The target is a bacterial VapC family toxin from a type II toxin-antitoxin system.

Target sequence: MTTLLLDTHIALWMLSEPDRLGVNARAAIARADNDVVLSVASVWEASIKAAQGRLRAPDSVWDELERSGVRLIPIERADAVEAASLPMHHRDPFDRMLVAQARERSAVLVTVDSWARAYEVRSLAANL

Starting nanobody, numbered sequentially along the chain: QVQLQESGGGLVQPGGSLTLSCAASGYTYDAYLYGWFRQAPGKENEGVAAIYFINGRKTYADSVKGRFTISRDNAKDTVYLRMNSLKPEDTAIYYCASITFPRGTLEPKIYWGQGTQVTVSS

Co-folded model of the target and the binder:
């Protein structure tokens, strides 16, 4: 069993642009023995964009992702401590929280962004 | 342009079986999920079964678990509902539906078929 932590963009692609997911990411997400999770940090990031008018995201979308089998995970104190200790390779606080949460859970971070390789975190390229 | 066309409804005796089909066309992207819904006379629309595109996950209403099976044939863009052990309580108009999230938004768009009548009667 592998835990797959989706970055925010990948969760959005699953909803609206599933054809953008590459064969590796699709195969991993489709495996019944993999645990697919989404952080409330991603919910927070998307909600900020929605409040700014940069995204249309009805609140029900998160309930729908859970119905599809994606498990929402909270931010724990250990995640916050880990995020604070990360080297400043990347300054986006949401991305830093995802790295911390992935490390704390020995999860694979599913992303298209190369900045993840600067951190000691397992990652899966979502577009390949 | 999105079109859903049901077929396979009809009259069947209690304990019998039917398979409904839903042909889907006109999508730019695959739908996020396909579902079957039903409406019996004087009752609210009820979700019966759903199948998710990205992971193939299936969900069922408690009233049909173990009797109904949803499936999808991606090559034909067709969704099926196999109904076994039918009861008079299953009598309803059955609708195929799909949910998409159009590119650039997380607002769901729901498309409905015309419906097909299933009558379970002795």
């Amino acid at each position: 069993m592998t835990t797959l932590l989706l970055d925010t963009h990948i969760a959005l692609w699953m909803l609206s642009e599933p054809d953008r997911l590459g064969v590796n990411a699709r195969a991993a997400i489709a495996r019944a023995d993999n645990d697919v999770v989404l952080s409330v940090a991603s919910v927070w990031e998307a909600s900020i964009k929605a409040a700014q008018g940069r995204l249309r995201a009805p609140d029900s979308v998160w309930d729908e992702l859970e119905r599809s089998g994606v498990r929402l995970i909270p931010i724990e104190r250990a995640d916050a401590v880990e995020a604070a200790s990360l080297p400043m390779h990347h300054r986006d606080p949401f991305d830093r929280m995802l790295v911390a949460q992935a490390r704390e859970r020995s999860a694979v971070l599913v992303t298209v962004d190369s900045w993840a390789r600067a951190y000691e975190v397992r990652s899966l390229a979502a577009n390949l | 342009q999105v079109q859903l066309q049901e077929s396979g409804g009809g009259l069947v005796q209690p304990g019998g079986s039917l398979t409904l089909s839903c042909a889907a066309s006109g999508y730019t992207y695959d739908a996020y999920l396909y579902g079957w819904f039903r409406q019996a006379p004087g009752k609210e629309n009820e979700g019966v079964a759903a199948i998710y595109f990205i992971n193939g996950r299936k969900t069922y209403a408690d009233s049909v678990k173990g009797r109904f099976t949803i499936s999808r044939d991606n090559a034909k863009d067709t969704v099926y509902l196999r109904m076994n052990s039918l009861k008079p309580e299953d009598t309803a108009i059955y609708y195929c539906a799909s949910i998409t999230f159009p590119r650039g938004t997380l607002e769901p768009k729901i498309y409905w078929g015309q419906g097909t009548q299933v009558t379970v009667s002795s």

Structures and outcomes alike are computed rather than measured, with each replacement judged by how a predictive model rates the interface.

The first step puts serine in place of Asp30 in the binder's CDR1, and computed binding goes up. The aspartate sits close to the target's Asp19, a like charge, whereas serine hydrogen-bonds to that residue through both side chain and backbone. Trading repulsion for hydrogen bonds probably explains the gain. The binder's Tyr29 also gains packing and a hydrogen bond with target Glu17, although its Arg103 comes near the similarly charged target Arg20. Ser30 is carried forward.

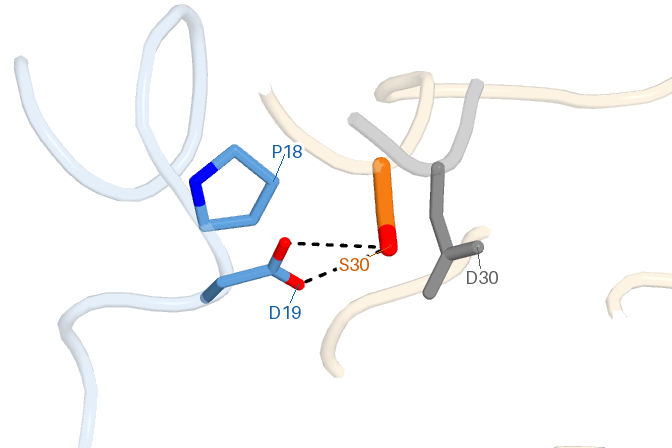
Serine in place of Asp30 beside target Pro18 and Asp19, with the old side chain gray, the new one orange and target residues blue. Throughout, dashed lines are the polar contacts of just the one model drawn; the discussion ignores those that don't recur across predictions.

Isoleucine in place of Ser30 is predicted to impair binding. It rests against the target's Pro18 and Asp19, but the hydrogen bonds to Asp19 disappear, as does the one from binder Tyr29 to target Glu17. A hydrocarbon side chain appears to be a poor substitute for a hydroxyl beside this carboxylate, and serine stays.

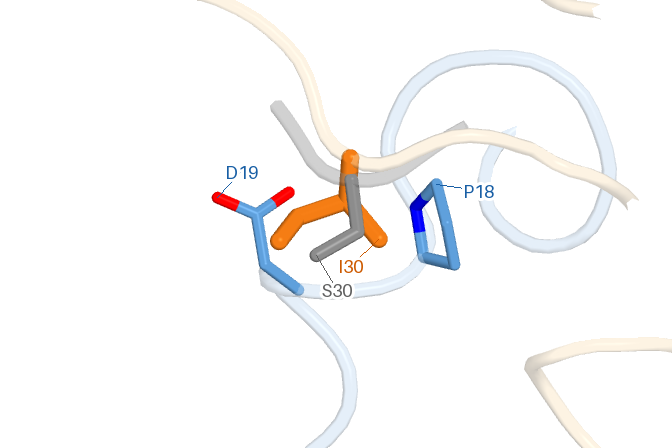
Isoleucine in place of Ser30, with target Pro18 and Asp19.

With asparagine in place of Ser30, computed binding goes down sharply. Although asparagine can donate hydrogen bonds, it only grazes target Pro18, Asp19 and Arg26, and binder Tyr29 loses its hold on target Glu17. Polarity alone thus seems insufficient. Serine, which is retained, may have just the short reach needed to engage the target's Asp19.

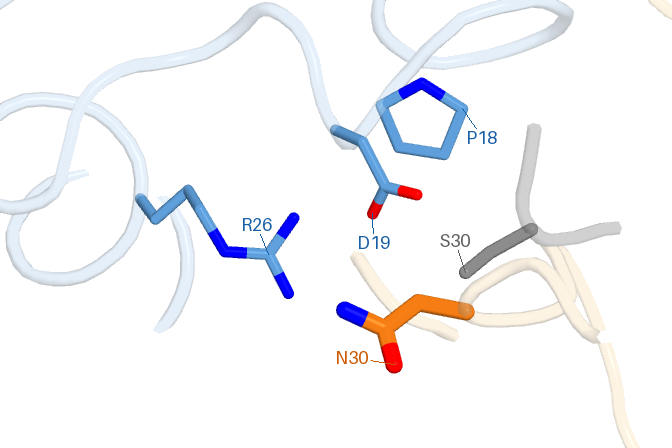
Asparagine in place of Ser30, with target Pro18, Asp19 and Arg26.

In CDR2, tyrosine in place of Phe53 is predicted to be beneficial. The ring still lies against the target's Pro18 and Arg26, and the residue now also hydrogen-bonds to Asp19. The likely advantage is that the added hydroxyl supplies a polar contact without sacrificing aromatic packing. Tyr53 joins Ser30 in the best design so far.

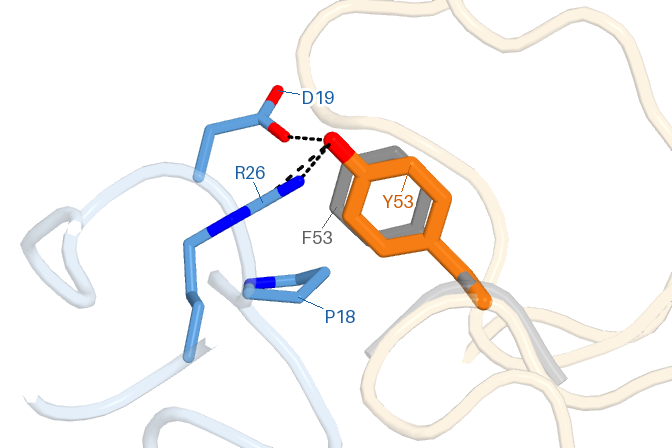
Tyrosine in place of Phe53, with target Pro18, Asp19 and Arg26.

Leucine in place of Tyr29 in CDR1 makes the nanobody far less likely to bind, by the model. The tyrosine hydrogen-bonds to target Glu17 and lies against both Glu17 and Arg20. Leucine has no polar group to offer this charged patch, which may contribute, but the model cannot place the variant reliably, so its contacts are unknown. The replacement is discarded.

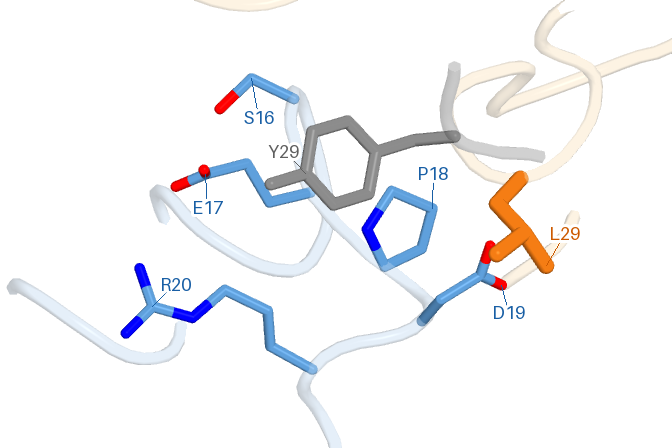
Leucine in place of Tyr29, laid onto the earlier design's pose, with target residues Ser16 to Arg20.

The next step tries lysine in place of Tyr29, and computed binding falls. A positive charge might seem suited to the target's Glu17 and Asp19, yet the lysine forms no salt bridge and merely brushes Pro18 and Asp19. The binder's Ser30 and Tyr53 also lose their hydrogen bonds to Asp19, suggesting that the cost spreads through the neighbouring polar contacts. Tyr29 remains.

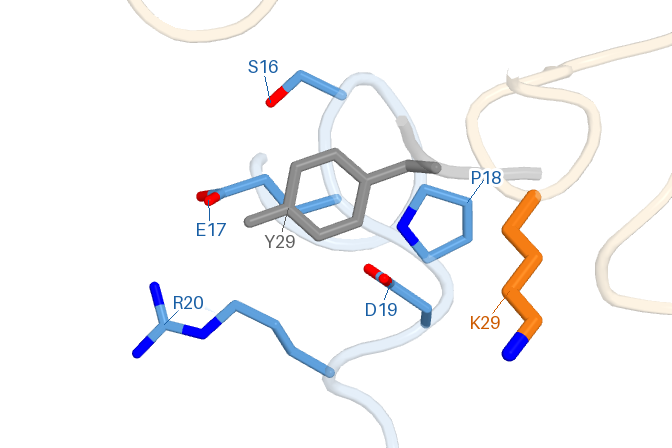
Lysine in place of Tyr29, with target residues Ser16 to Arg20.

Threonine in place of Asn55 in CDR2 is predicted to improve binding. It preserves the hydrogen bond to the backbone of target Ser68 and adds packing against that residue. Elsewhere, binder Tyr32, Tyr52 and Ile54 gain contact with target Ser68, Arg67 and Ile29, respectively, while Tyr52 gives up a hydrogen bond to target Glu64. The compact, branched threonine may let the surfaces fit more closely, and it is kept.

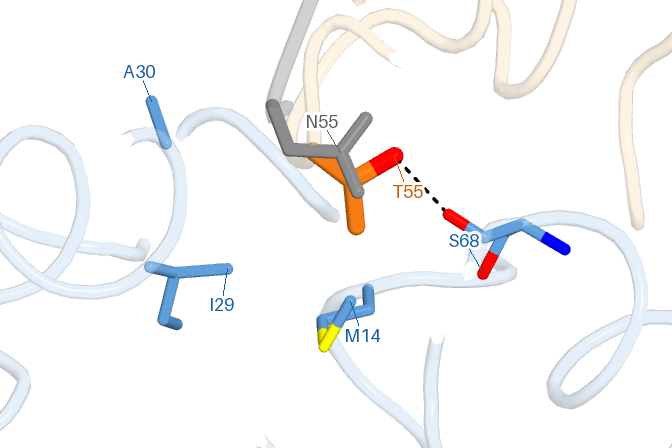
Threonine in place of Asn55, with target Met14, Ile29, Ala30 and Ser68.

Valine in place of Ile54 in CDR2 comes together with arginine in place of Pro108 in CDR3, and computed binding rises. Valine touches the same nonpolar target residues as isoleucine: Met14, Pro18, Leu21 and Ile29. Arginine makes marginal contact with target Glu64, whereas proline has no consistent partner, and binder Phe101 loses contact with target Ser16. These contacts do not clearly explain the gain, and neither replacement can be credited alone. Both enter the best design so far.

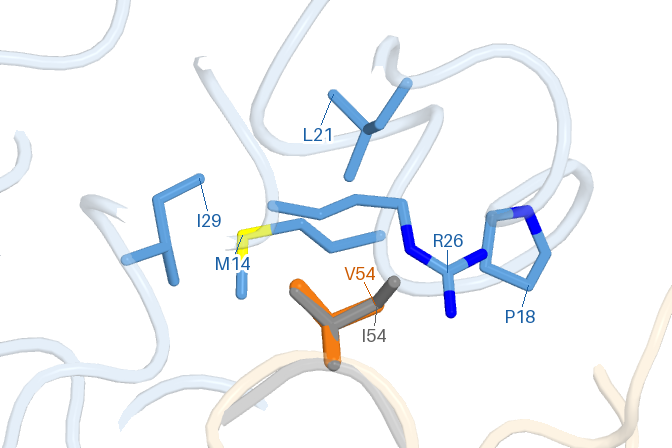
Valine in place of Ile54, with target Met14, Pro18, Leu21, Arg26 and Ile29.

Leucine in place of Val54 is predicted to be deleterious. It keeps contact with target Met14 and Pro18 but exchanges Leu21 and Ile29 for Arg26, against which binder Tyr53 no longer rests. Valine and isoleucine both branch at the beta carbon and both reach Leu21 and Ile29, so this patch may select for shape as well as hydrophobicity. Valine is retained.

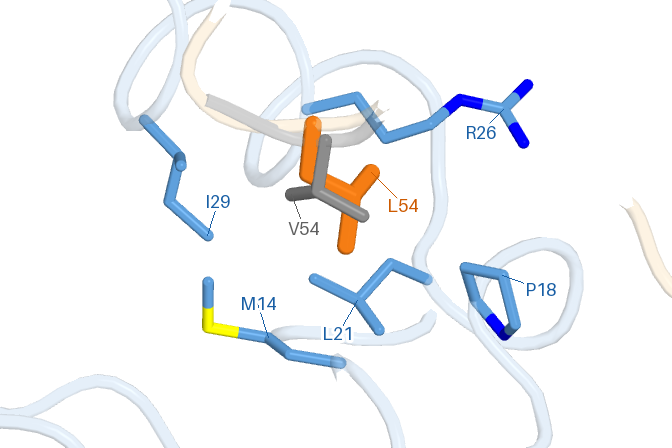
Leucine in place of Val54, with target Met14, Pro18, Leu21, Arg26 and Ile29.

With glutamate in place of Tyr52 in CDR2, computed binding drops steeply. The tyrosine lies against the target's Arg67 and Ser68, while the variant has no dependable modelled arrangement on the target. Loss of the broad ring is a plausible cause, and the chance to pair a negative charge with Arg67 evidently does not compensate. The design keeps Tyr52.

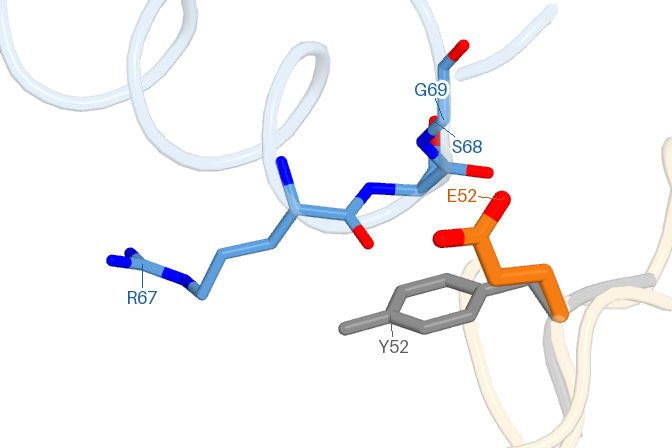
Glutamate in place of Tyr52, laid onto the earlier design's pose, with target Arg67, Ser68 and Gly69.

In CDR3, isoleucine in place of Phe101 leaves the nanobody less likely to bind, by the model. Either side chain sits against target Leu15 and Glu64, and the variant even adds packing of binder Leu106 with target Val61 and binder Arg108 with target Glu64. The contacts do not account for the decline, though a flat ring may fit this surface better. Phenylalanine stays.

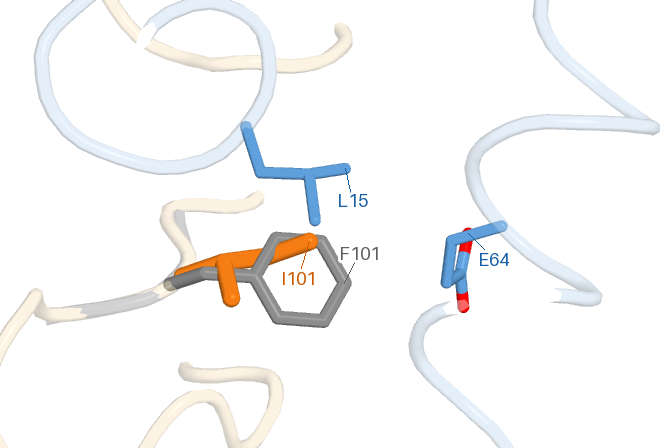
Isoleucine in place of Phe101, with target Leu15 and Glu64.

Serine in place of Tyr29 and phenylalanine in place of Tyr32, both in CDR1, are together predicted to be neutral. Serine gives up the contacts with target Glu17 and Arg20 and scarcely reaches Asp19. Phenylalanine loses the hydrogen bond to the backbone of target Glu64, but extends the packing on Leu15, Glu64 and Ser68 to Met14 and Leu65. Broader packing may offset a loss at binder position 29, or each replacement may be tolerated alone. The pair is not adopted.

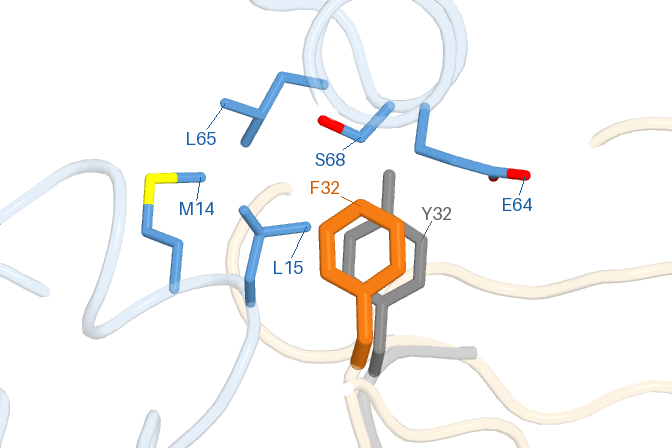
Phenylalanine in place of Tyr32, with target Met14, Leu15, Glu64, Leu65 and Ser68.

Methionine in place of Leu106 in CDR3 leaves computed binding about the same. Leucine rests on the target's Ala57, whereas methionine reaches Leu15, Ser16, Arg56, Pro58 and Val61. Touching more of the target therefore need not improve a design, and this position may simply accept nonpolar side chains of different shapes. The best design so far keeps leucine.

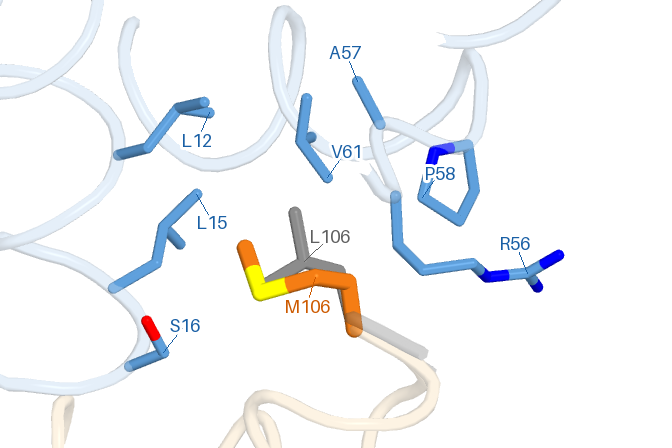
Methionine in place of Leu106, with target Leu12, Leu15, Ser16, Arg56, Ala57, Pro58 and Val61.

Another step combines tryptophan in place of Tyr29 with lysine in place of Val54, and is predicted to impair binding severely. The modelled complex is too uncertain to reveal new contacts. Lysine would bring a charge to the nonpolar patch around target Met14 and Leu21, and the bulkier tryptophan might not reproduce tyrosine's hydrogen bond to target Glu17. Either or both could be responsible, and neither is carried forward.

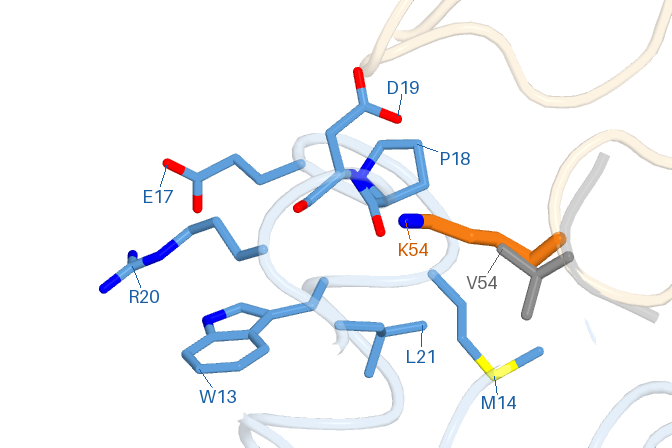
Lysine in place of Val54, laid onto the earlier design's pose, with target residues including Met14, Pro18 and Leu21.

With asparagine in place of Tyr32, computed binding goes down. Asparagine still touches target Leu15 and finds a hydrogen bond to the backbone of Met14, but it loses the packing on Glu64 and Ser68 and the bond to the Glu64 backbone. New contacts from binder Tyr52 and Leu106 do not make up the difference. Since phenylalanine also lacks that bond yet is tolerated alongside Ser29 in the binder, the ring is probably the more important feature. Tyr32 is retained.

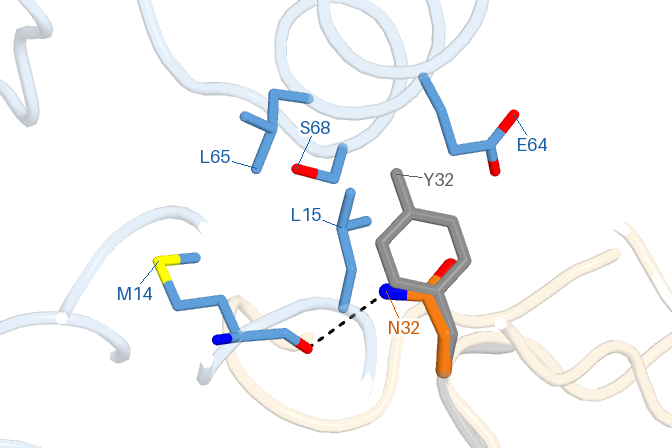
Asparagine in place of Tyr32, with target Met14, Leu15, Glu64, Leu65 and Ser68.

Lysine in place of Tyr53 in CDR2, paired with serine in place of Glu107 in CDR3, is predicted to be deleterious. Lysine stays against target Pro18 and forms a salt bridge with Asp19, but lacks the packing and hydrogen bond that tyrosine now makes with Arg26. Serine forfeits glutamate's salt bridge to target Arg56 and only skims Pro58. Binder Tyr29 also disengages from target Glu17 and Arg20. The losses seem to outweigh the new charge pair, though they cannot be apportioned between the replacements, and both are dropped.

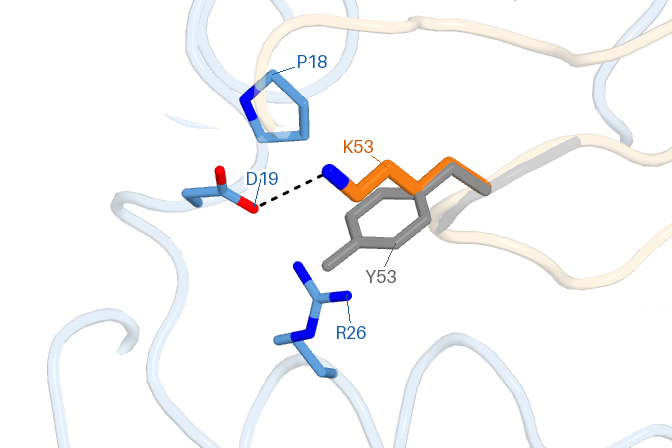
Lysine in place of Tyr53, with target Pro18, Asp19 and Arg26.

Asparagine in place of Phe101 lowers computed binding. Packing against target Leu15 and Glu64 gives way to faint contact with Leu15 and Ser16. Binder Tyr29 and Tyr32 lose their hydrogen bonds to the target, while binder Tyr52, Thr105 and Leu106 gain contacts. Taken with the isoleucine result, this suggests that the site prefers a large aromatic face, and Phe101 remains.

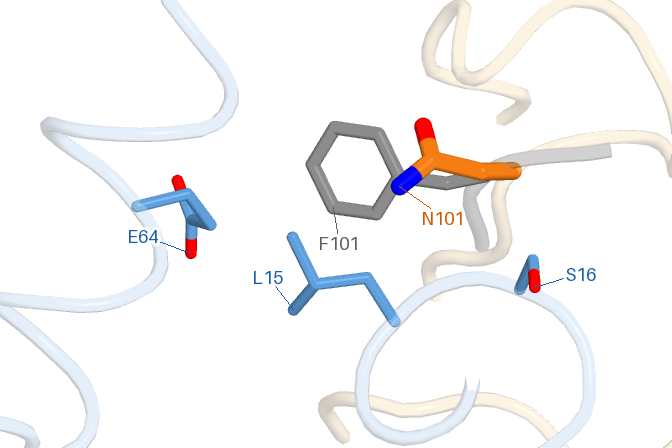
Asparagine in place of Phe101, with target Leu15, Ser16 and Glu64.

With lysine in place of Arg103 in CDR3, the nanobody is about as likely to bind as before, by the model. Lysine reproduces the packing and salt bridge with target Glu17 and likewise sits near the positive target Arg20. Either long, basic side chain appears to serve here, and arginine is left in place.

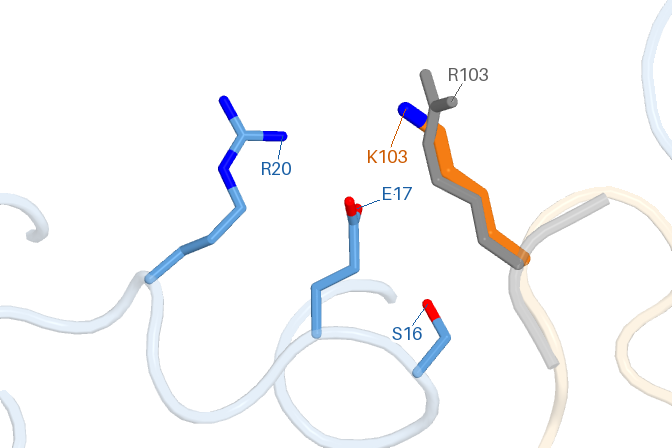
Lysine in place of Arg103, with target Ser16, Glu17 and Arg20.

The best design overall is the one reached at the eighth step, with serine in place of Asp30, tyrosine in place of Phe53, valine in place of Ile54, threonine in place of Asn55 and arginine in place of Pro108. Its computed binding is far better than that of the starting nanobody, and its interface is predicted with confidence.

Final sequence: QVQLQESGGGLVQPGGSLTLSCAASGYTYSAYLYGWFRQAPGKENEGVAAIYYVTGRKTYADSVKGRFTISRDNAKDTVYLRMNSLKPEDTAIYYCASITFPRGTLERKIYWGQGTQVTVSS

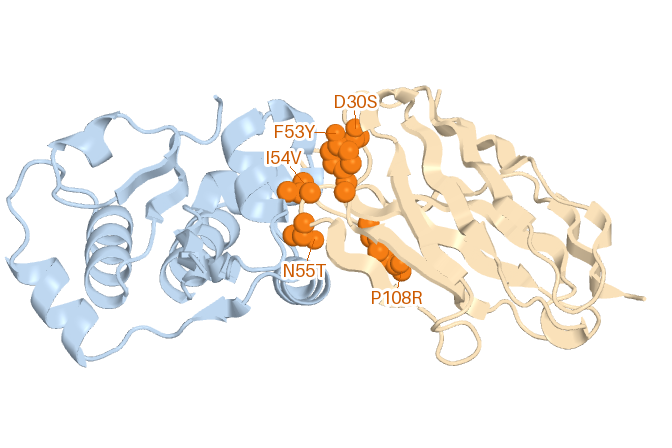
The whole final complex, with the target pale blue, the binder pale orange and the side chains that differ from the start as orange spheres.

Against this target, the predictions favor a binder that meets the charged stretch from Glu17 to Arg20 with well-placed hydrogen bonds. A small serine at binder position 30 and a tyrosine at 53 engage the target's Asp19, while tyrosine at 29 and arginine or lysine at 103 engage its Glu17. The target's nonpolar patch of Met14, Pro18, Leu21 and Ile29 is best matched by a beta-branched hydrophobic residue at binder position 54. Aromatic rings at binder positions 32, 52 and 101 cover the surface formed by target Leu15, Glu64, Arg67 and Ser68, and threonine at 55 both packs and hydrogen-bonds there. Binder position 106 accepts leucine or methionine. The binder's Glu107, which pairs with target Arg56, and its Arg108 belong to the favored design, although their separate contributions are untested.

The predictions disfavor a negative charge or a side chain larger than serine at binder position 30, leucine or lysine at 29, leucine at 54, and the non-aromatic residues tried at 32, 52 and 101. Lysine at 53 or 54 and tryptophan at 29 are also suspect, though only from paired replacements. Across this surface, the model tends to favor keeping existing packing and adding a hydrogen bond or a closer fit over giving up a ring for a seemingly complementary charge.